Interviewer: The target is a DUF1643 domain-containing protein from Actinomycetes: MQASDQRILCAILLNPPLRPAEATISHRNLIVALPLTGCSRLKIANLVDLPSKDQVELASLEVTEQDLARSRPLLSAAIEDADEVLFAWGTKKLAGTSGRLLDEQAKWMRSLVKPSQRVWMVGGTPRHPSRWRQFVGPEKQRVTGPTFEARLAKVLTNHDLNGPCQEALGNQPVIPMSRRP

The starting design is a 66-residue minibinder: DDDDSEANRRFVRDLERALEAAAEDPSKPITIPSADGKHLITVYATAHPYKPGRYYYTFEAVRRPN

Where does it sit?

Designer: Its third strand pairs with the target's strand at Leu42, its first helix lies against the target's Pro20 and Thr24, and its acidic N-terminal loop reaches the target's Arg133. All structures and outcomes here are computed, and none is measured.

Interviewer: The opening round is E16R, where the helix residue Glu16 rests on the target's Pro20. Is predicted binding tighter or looser?

Designer: Looser, so the starting design remains the current lead. Arg16 only grazes the target's Pro20 and Ala21, and the lost packing probably matters in this pose.

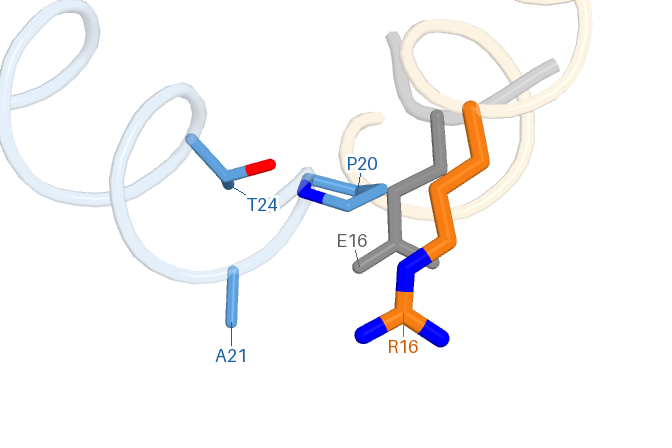
E16R beside the target's Pro20, Ala21 and Thr24, with the old side chain gray, the new one orange and target residues blue. Dashes in these pictures mark polar contacts in a single prediction; the discussion ignores those that don't recur across predictions.

Interviewer: Suppose T58N is introduced in the third strand, where Thr58 hardly reaches the target's Ile44. What happens?

Designer: Predicted binding improves, making this the current lead. Asn58 packs against Ile44 and hydrogen-bonds to its backbone. Its amide extends farther than threonine's hydroxyl, which likely bridges the gap.

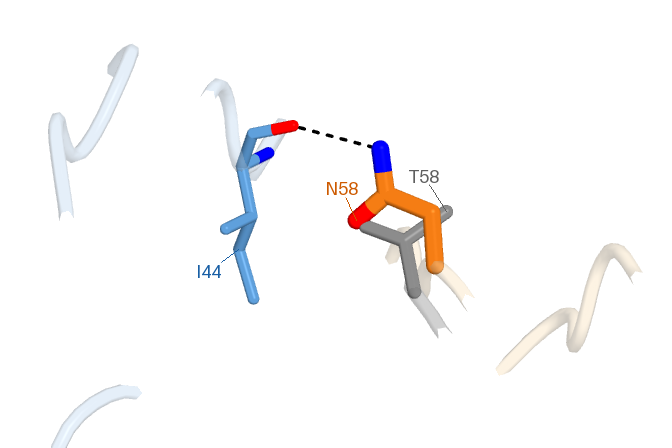
T58N beside the target's Ile44.

Interviewer: Next is D3E+L15G+N58H. Asp3 now forms a salt bridge with the target's Arg28, Leu15 brushes its Pro20 and Thr24, and Asn58 holds its Ile44. I claim binding stays about equal. True or false?

Designer: False; it is predicted to be far weaker, and the lead stands. Glu3 pairs with the target's Arg133 instead, Gly15 skims Thr24, and His58 trades the Ile44 bond for a faint touch on Asn46. Losing that bond may hurt, as may putting flexible glycine in a helix, but the effects can't be separated.

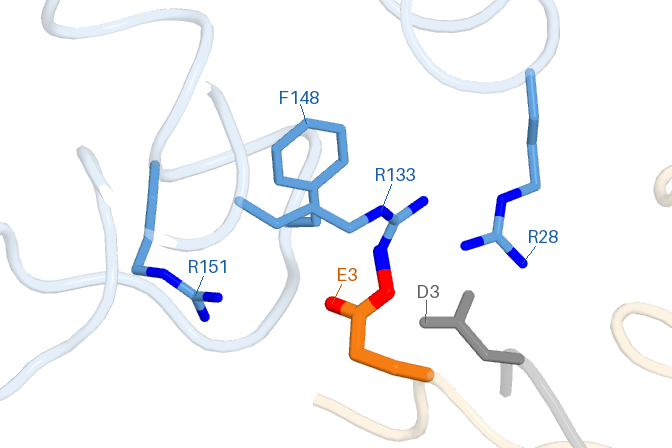
D3E with the target's Arg28, Arg133, Phe148 and Arg151.

Interviewer: In P49E+A61F+R63M, second-strand Pro49 lies against the target's Arg70, while third-strand Ala61 and Arg63 make backbone hydrogen bonds with its Leu42 and Ser40. Tighter or looser?

Designer: Far tighter in the prediction, and this becomes the current lead. Both backbone bonds survive. Phe61 packs against the target's His27, Ile31 and Leu42, Met63 reaches its Pro35, and Glu49 has no steady partner. The pose shifts: the binder's Glu16 and Leu19 leave the target's Pro20, and its acidic loop gains contacts with Thr147, Phe148 and Arg151. Covering hydrophobic surface plausibly explains the gain, though no single replacement can take the credit.

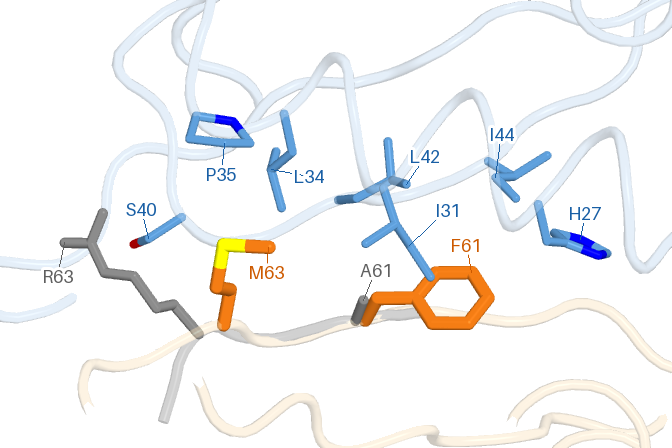
A61F+R63M with the target's His27, Ile31, Leu34, Pro35, Ser40, Leu42 and Ile44.

Interviewer: What would D1Y do? The terminal Asp1 has a salt bridge to the target's Arg151.

Designer: Little change is expected, so the lead keeps Asp1. Tyr1 loses the bridge and only grazes the target's Pro146. An exposed charge pair at a flexible chain end may be worth little.

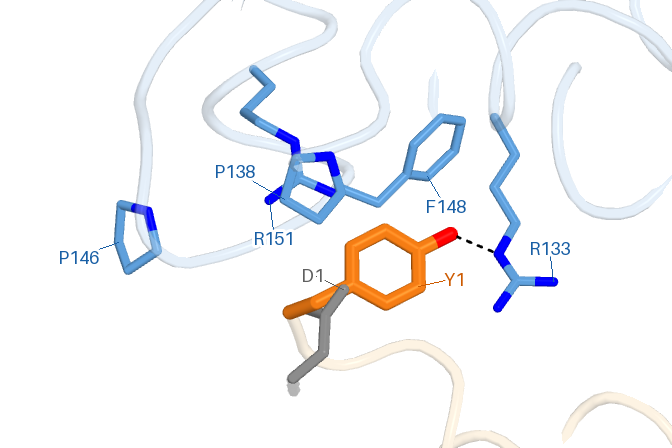
D1Y with the target's Arg133, Pro138, Pro146, Phe148 and Arg151.

Interviewer: Take D3L+L19F+Y56F. Asp3 pairs with the target's Arg133 and Arg151 and contacts Phe148. Helix residue Leu19 lies on the target's Thr24 and His27. Third-strand Tyr56 packs on the target's Pro16, Asp49 and Pro51, hydrogen-bonding to Asp49. Is it true that binding stays level?

Designer: True, as modelled, and the lead is unchanged. Leu3 packs against the target's Arg28, Arg133 and Phe148, Phe19 adds Pro20, and Phe56 keeps its packing without the hydrogen bond. The binder's Asn58 also loses its bond to the target's Ile44. New packing may offset the lost polar contacts.

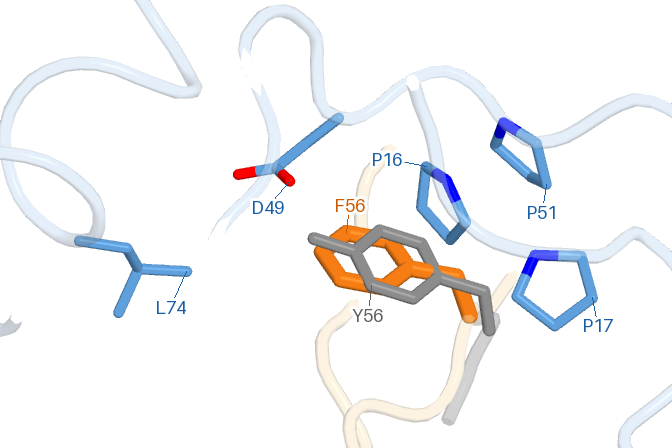
Y56F with the target's Pro16, Pro17, Asp49, Pro51 and Leu74.

Interviewer: Glu16 now sits against the target's Ala21 and Thr24. Does E16T tighten binding or loosen it?

Designer: Neither, by the prediction, so Glu16 stays. Thr16 hydrogen-bonds to Thr24 in place of that packing, apparently an even trade.

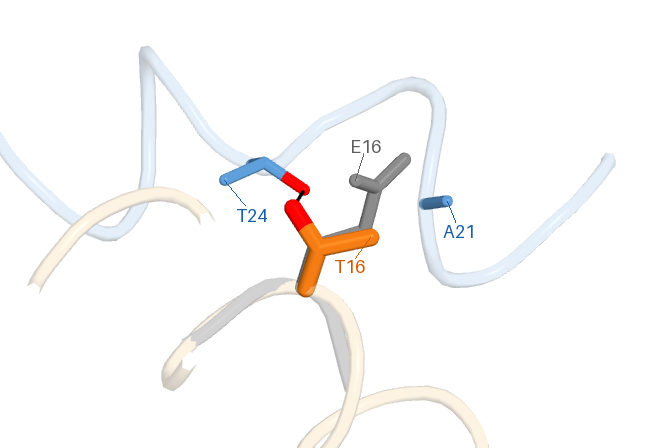
E16T beside the target's Ala21 and Thr24.

Interviewer: Suppose L19M replaces the leucine lying on the target's Thr24 and His27. What follows?

Designer: Hardly any predicted change, and it isn't adopted. Met19 contacts the target's Pro20, Ala23 and His27, while the binder's Leu15 slips off Thr24 and His27. The flexible side chain seems to redistribute packing without improving it.

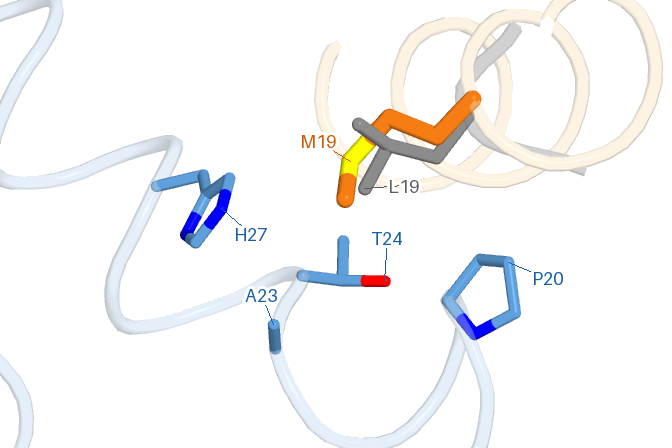
L19M with the target's Pro20, Ala23, Thr24 and His27.

Interviewer: N8D+E16R+A22L is all in the helix. Asn8 brushes the target's Arg28, Glu16 rests on its Ala21 and Thr24, and Ala22 has no steady contact. My claim is that this matches the lead.

Designer: It does in the model, and the lead stays. Asp8 gains salt bridges to the target's Arg28 and Arg133, but the binder's Asp4 loses its bridge to Arg133, so the acids may simply substitute for each other. Leu22 finds no partner. Arg16 preserves glutamate's packing, which could explain why the earlier penalty isn't apparent, although the other replacements might mask it.

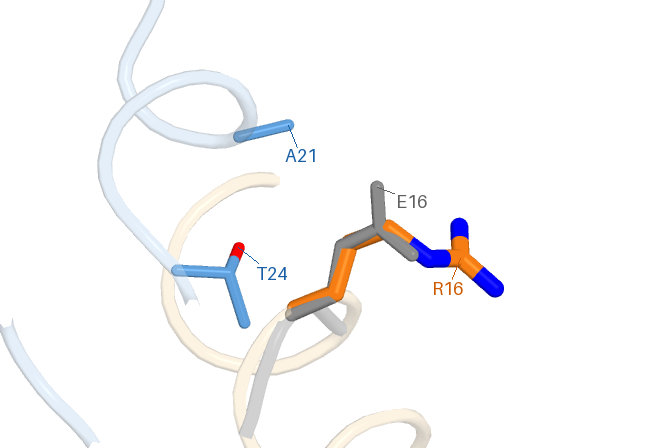
E16R beside the target's Ala21 and Thr24.

Interviewer: D1E lengthens the acid that pairs with the target's Arg151. Is binding stronger or weaker?

Designer: It is predicted to be about the same, so Asp1 remains. Despite keeping the charge, Glu1 loses the bridge and just skims the target's Pro146 and Thr147. Again, that bridge looks dispensable.

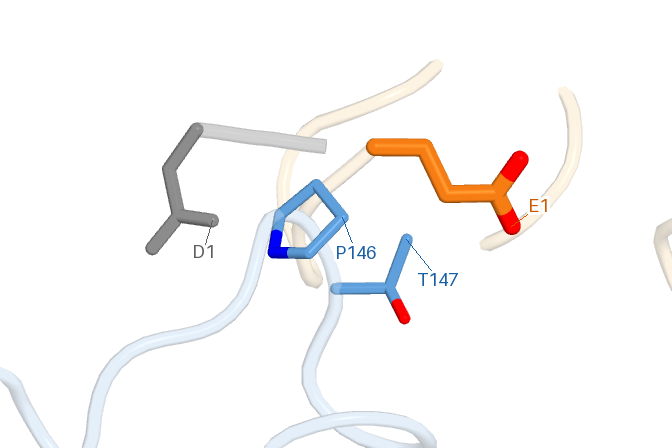
D1E near the target's Pro146 and Thr147, with the old binder laid onto the new pose.

Interviewer: His48, in the second strand, packs against the target's Leu74. What happens with H48Q?

Designer: Probably very little, according to the model, and the lead keeps histidine. Gln48 makes the same contact, which suggests that a ring isn't needed.

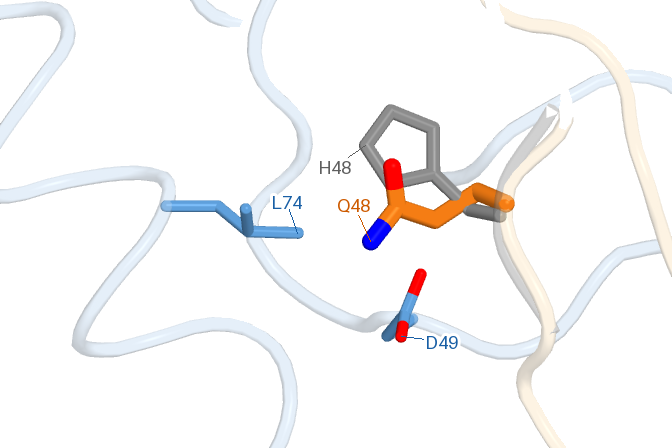
H48Q beside the target's Asp49 and Leu74.

Interviewer: Consider D3W+Y50D+Y56R. Asp3 engages the target's Arg133, Phe148 and Arg151. Second-strand Tyr50 packs on the target's Leu50 and Pro51, its backbone bonding to Arg70, and Tyr56 covers the target's Pro16, Asp49 and Pro51. True or false: binding holds steady?

Designer: False; computed binding is far worse, and the variant is dropped. Trp3 packs against the target's Arg28, Asn29, Arg133 and Phe148, but Asp50 scarcely reaches Arg70, and Arg56 moves to Leu74. Both rings are gone from the patch around the target's Pro51, which charged groups would cover poorly. That is the likeliest cause, though no replacement is isolated.

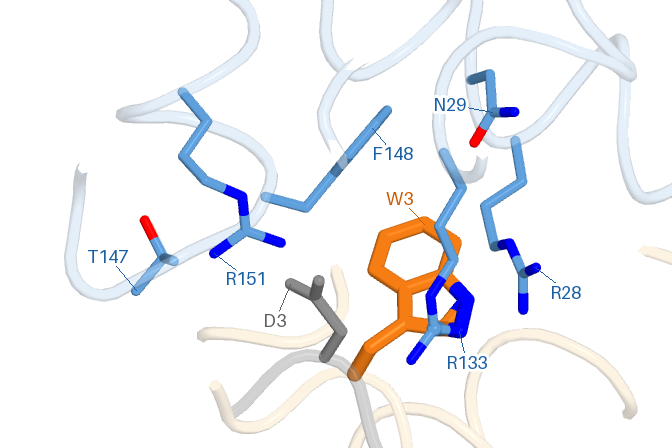
D3W with the target's Arg28, Asn29, Arg133, Thr147, Phe148 and Arg151.

Interviewer: D3Y alone replaces that same aspartate, with its bridges to the target's Arg133 and Arg151. Tighter or looser?

Designer: Neither, in the prediction, so Asp3 stays. Tyr3 packs against the target's Arg28, Arg133 and Phe148 and hydrogen-bonds to Arg28 and Asn29, while the binder's Asp1 picks up Arg133. Neighboring acids seem able to compensate. Tolerance of a ring here also points toward the lost tyrosines as the previous round's problem.

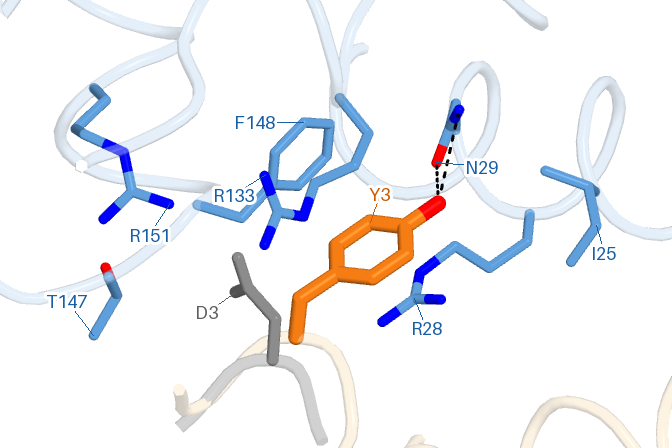
D3Y with the target's Ile25, Arg28, Asn29, Arg133, Thr147, Phe148 and Arg151.

Interviewer: Suppose H48F is made at the histidine touching the target's Leu74. What then?

Designer: Expected binding barely moves, and His48 is retained. Phe48 also packs against Leu74, so extra hydrophobicity seems to find nothing more to cover.

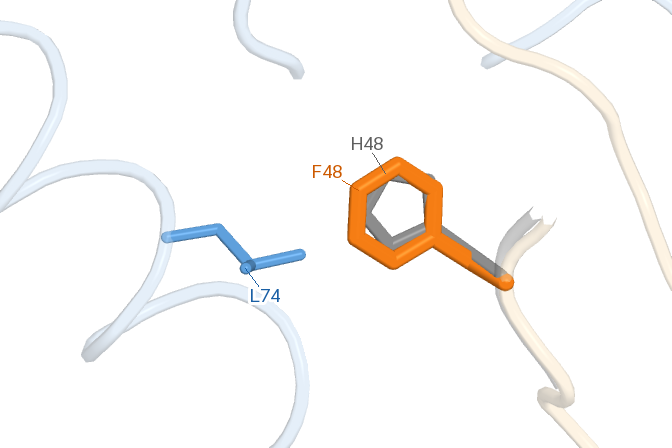
H48F beside the target's Leu74.

Interviewer: F59I+E60Q+F61L alters the third strand. Phe59 lies on the target's Pro20 and His27, Glu60 contacts its Lys43 and pairs with Arg41, and Phe61 covers its His27, Ile31 and Leu42. I claim equal binding. True?

Designer: True, roughly equal as predicted, leaving the lead in place. Ile59 and Leu61 retain the rings' partners, and Gln60 hydrogen-bonds to Arg41. The binder's Asn58 again loses its backbone bond, so that may be dispensable in this pose. Aliphatic side chains appear adequate here.

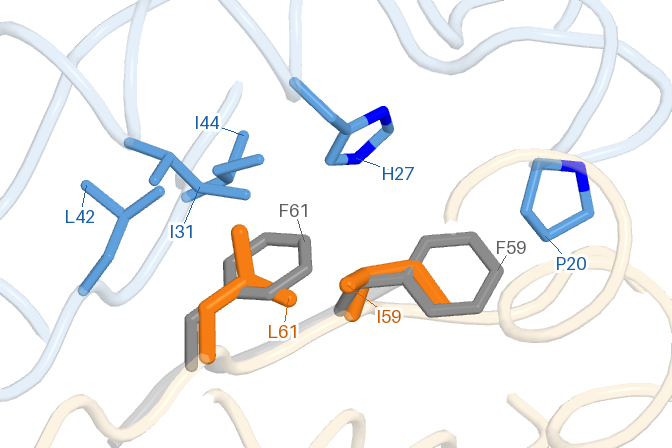
F61L+F59I with the target's Pro20, His27, Ile31, Leu42 and Ile44.

Interviewer: In D1M+F61Y+V62L, Asp1 pairs with the target's Arg151, Phe61 covers its His27, Ile31 and Leu42, and Val62 touches its Arg41. Does binding tighten or loosen?

Designer: Neither, in the model, and the lead is unchanged. Met1 only brushes the target's Pro146 and Thr147. Tyr61 keeps the packing and hydrogen-bonds to His27, and Leu62 adds the target's Gln6. The contacts don't explain why these additions bring no gain.

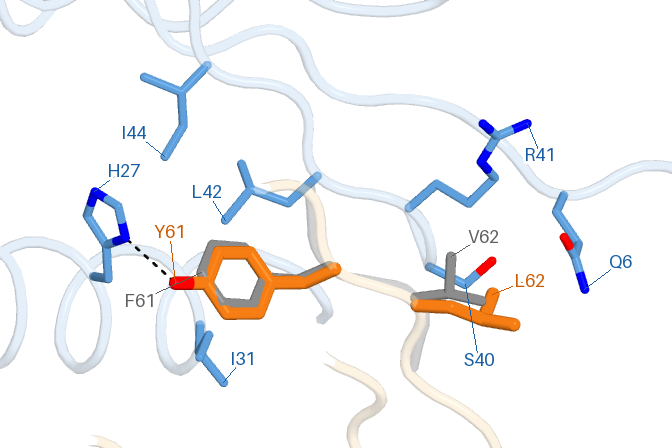
F61Y+V62L with the target's Gln6, His27, Ile31, Ser40, Arg41, Leu42 and Ile44.

Interviewer: Which design is best overall?

Designer: The one carrying T58N+P49E+A61F+R63M, which has a confidently modelled interface and is predicted to bind far better than the start: DDDDSEANRRFVRDLERALEAAAEDPSKPITIPSADGKHLITVYATAHEYKPGRYYYNFEFVMRPN

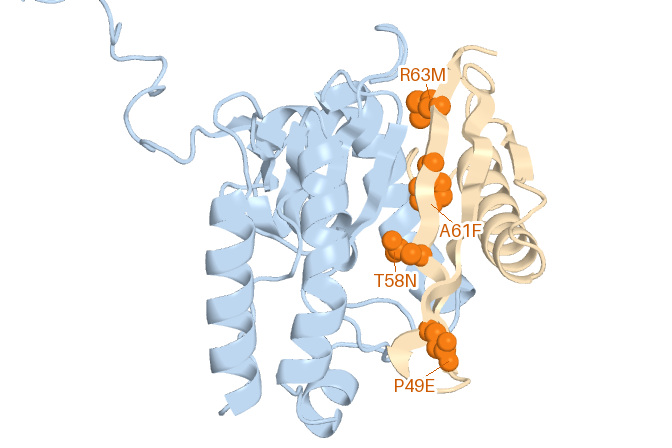
The final complex, with the target pale blue, the binder pale orange and side chains that differ from the start as orange spheres.

Interviewer: What does this target want from a binder?

Designer: The predictions favor a strand whose backbone pairs with the target's Ser40 and Leu42, carrying a sizable hydrophobic side chain at binder position 61 against the target's His27, Ile31 and Leu42. Phenylalanine, leucine and tyrosine all appear acceptable. They favor methionine at 63 by the target's Pro35, though its share of the gain is unknown, and asparagine over threonine at 58, facing the target's Ile44.

Hydrophobic residues at binder positions 15, 19 and 59 cover the target helix around His27, and rings at 50 and 56 cover the patch around its Pro51. The acidic loop complements the target's Arg133 and Arg151, but binder positions 1 and 3 tolerate varied side chains, as does 48.

The predictions argue against charged residues replacing both rings at 50 and 56, and against glycine at 15 together with histidine at 58, though each warning comes from a round with another replacement too. Extra salt bridges or hydrogen bonds around the edges bring no clear predicted gain.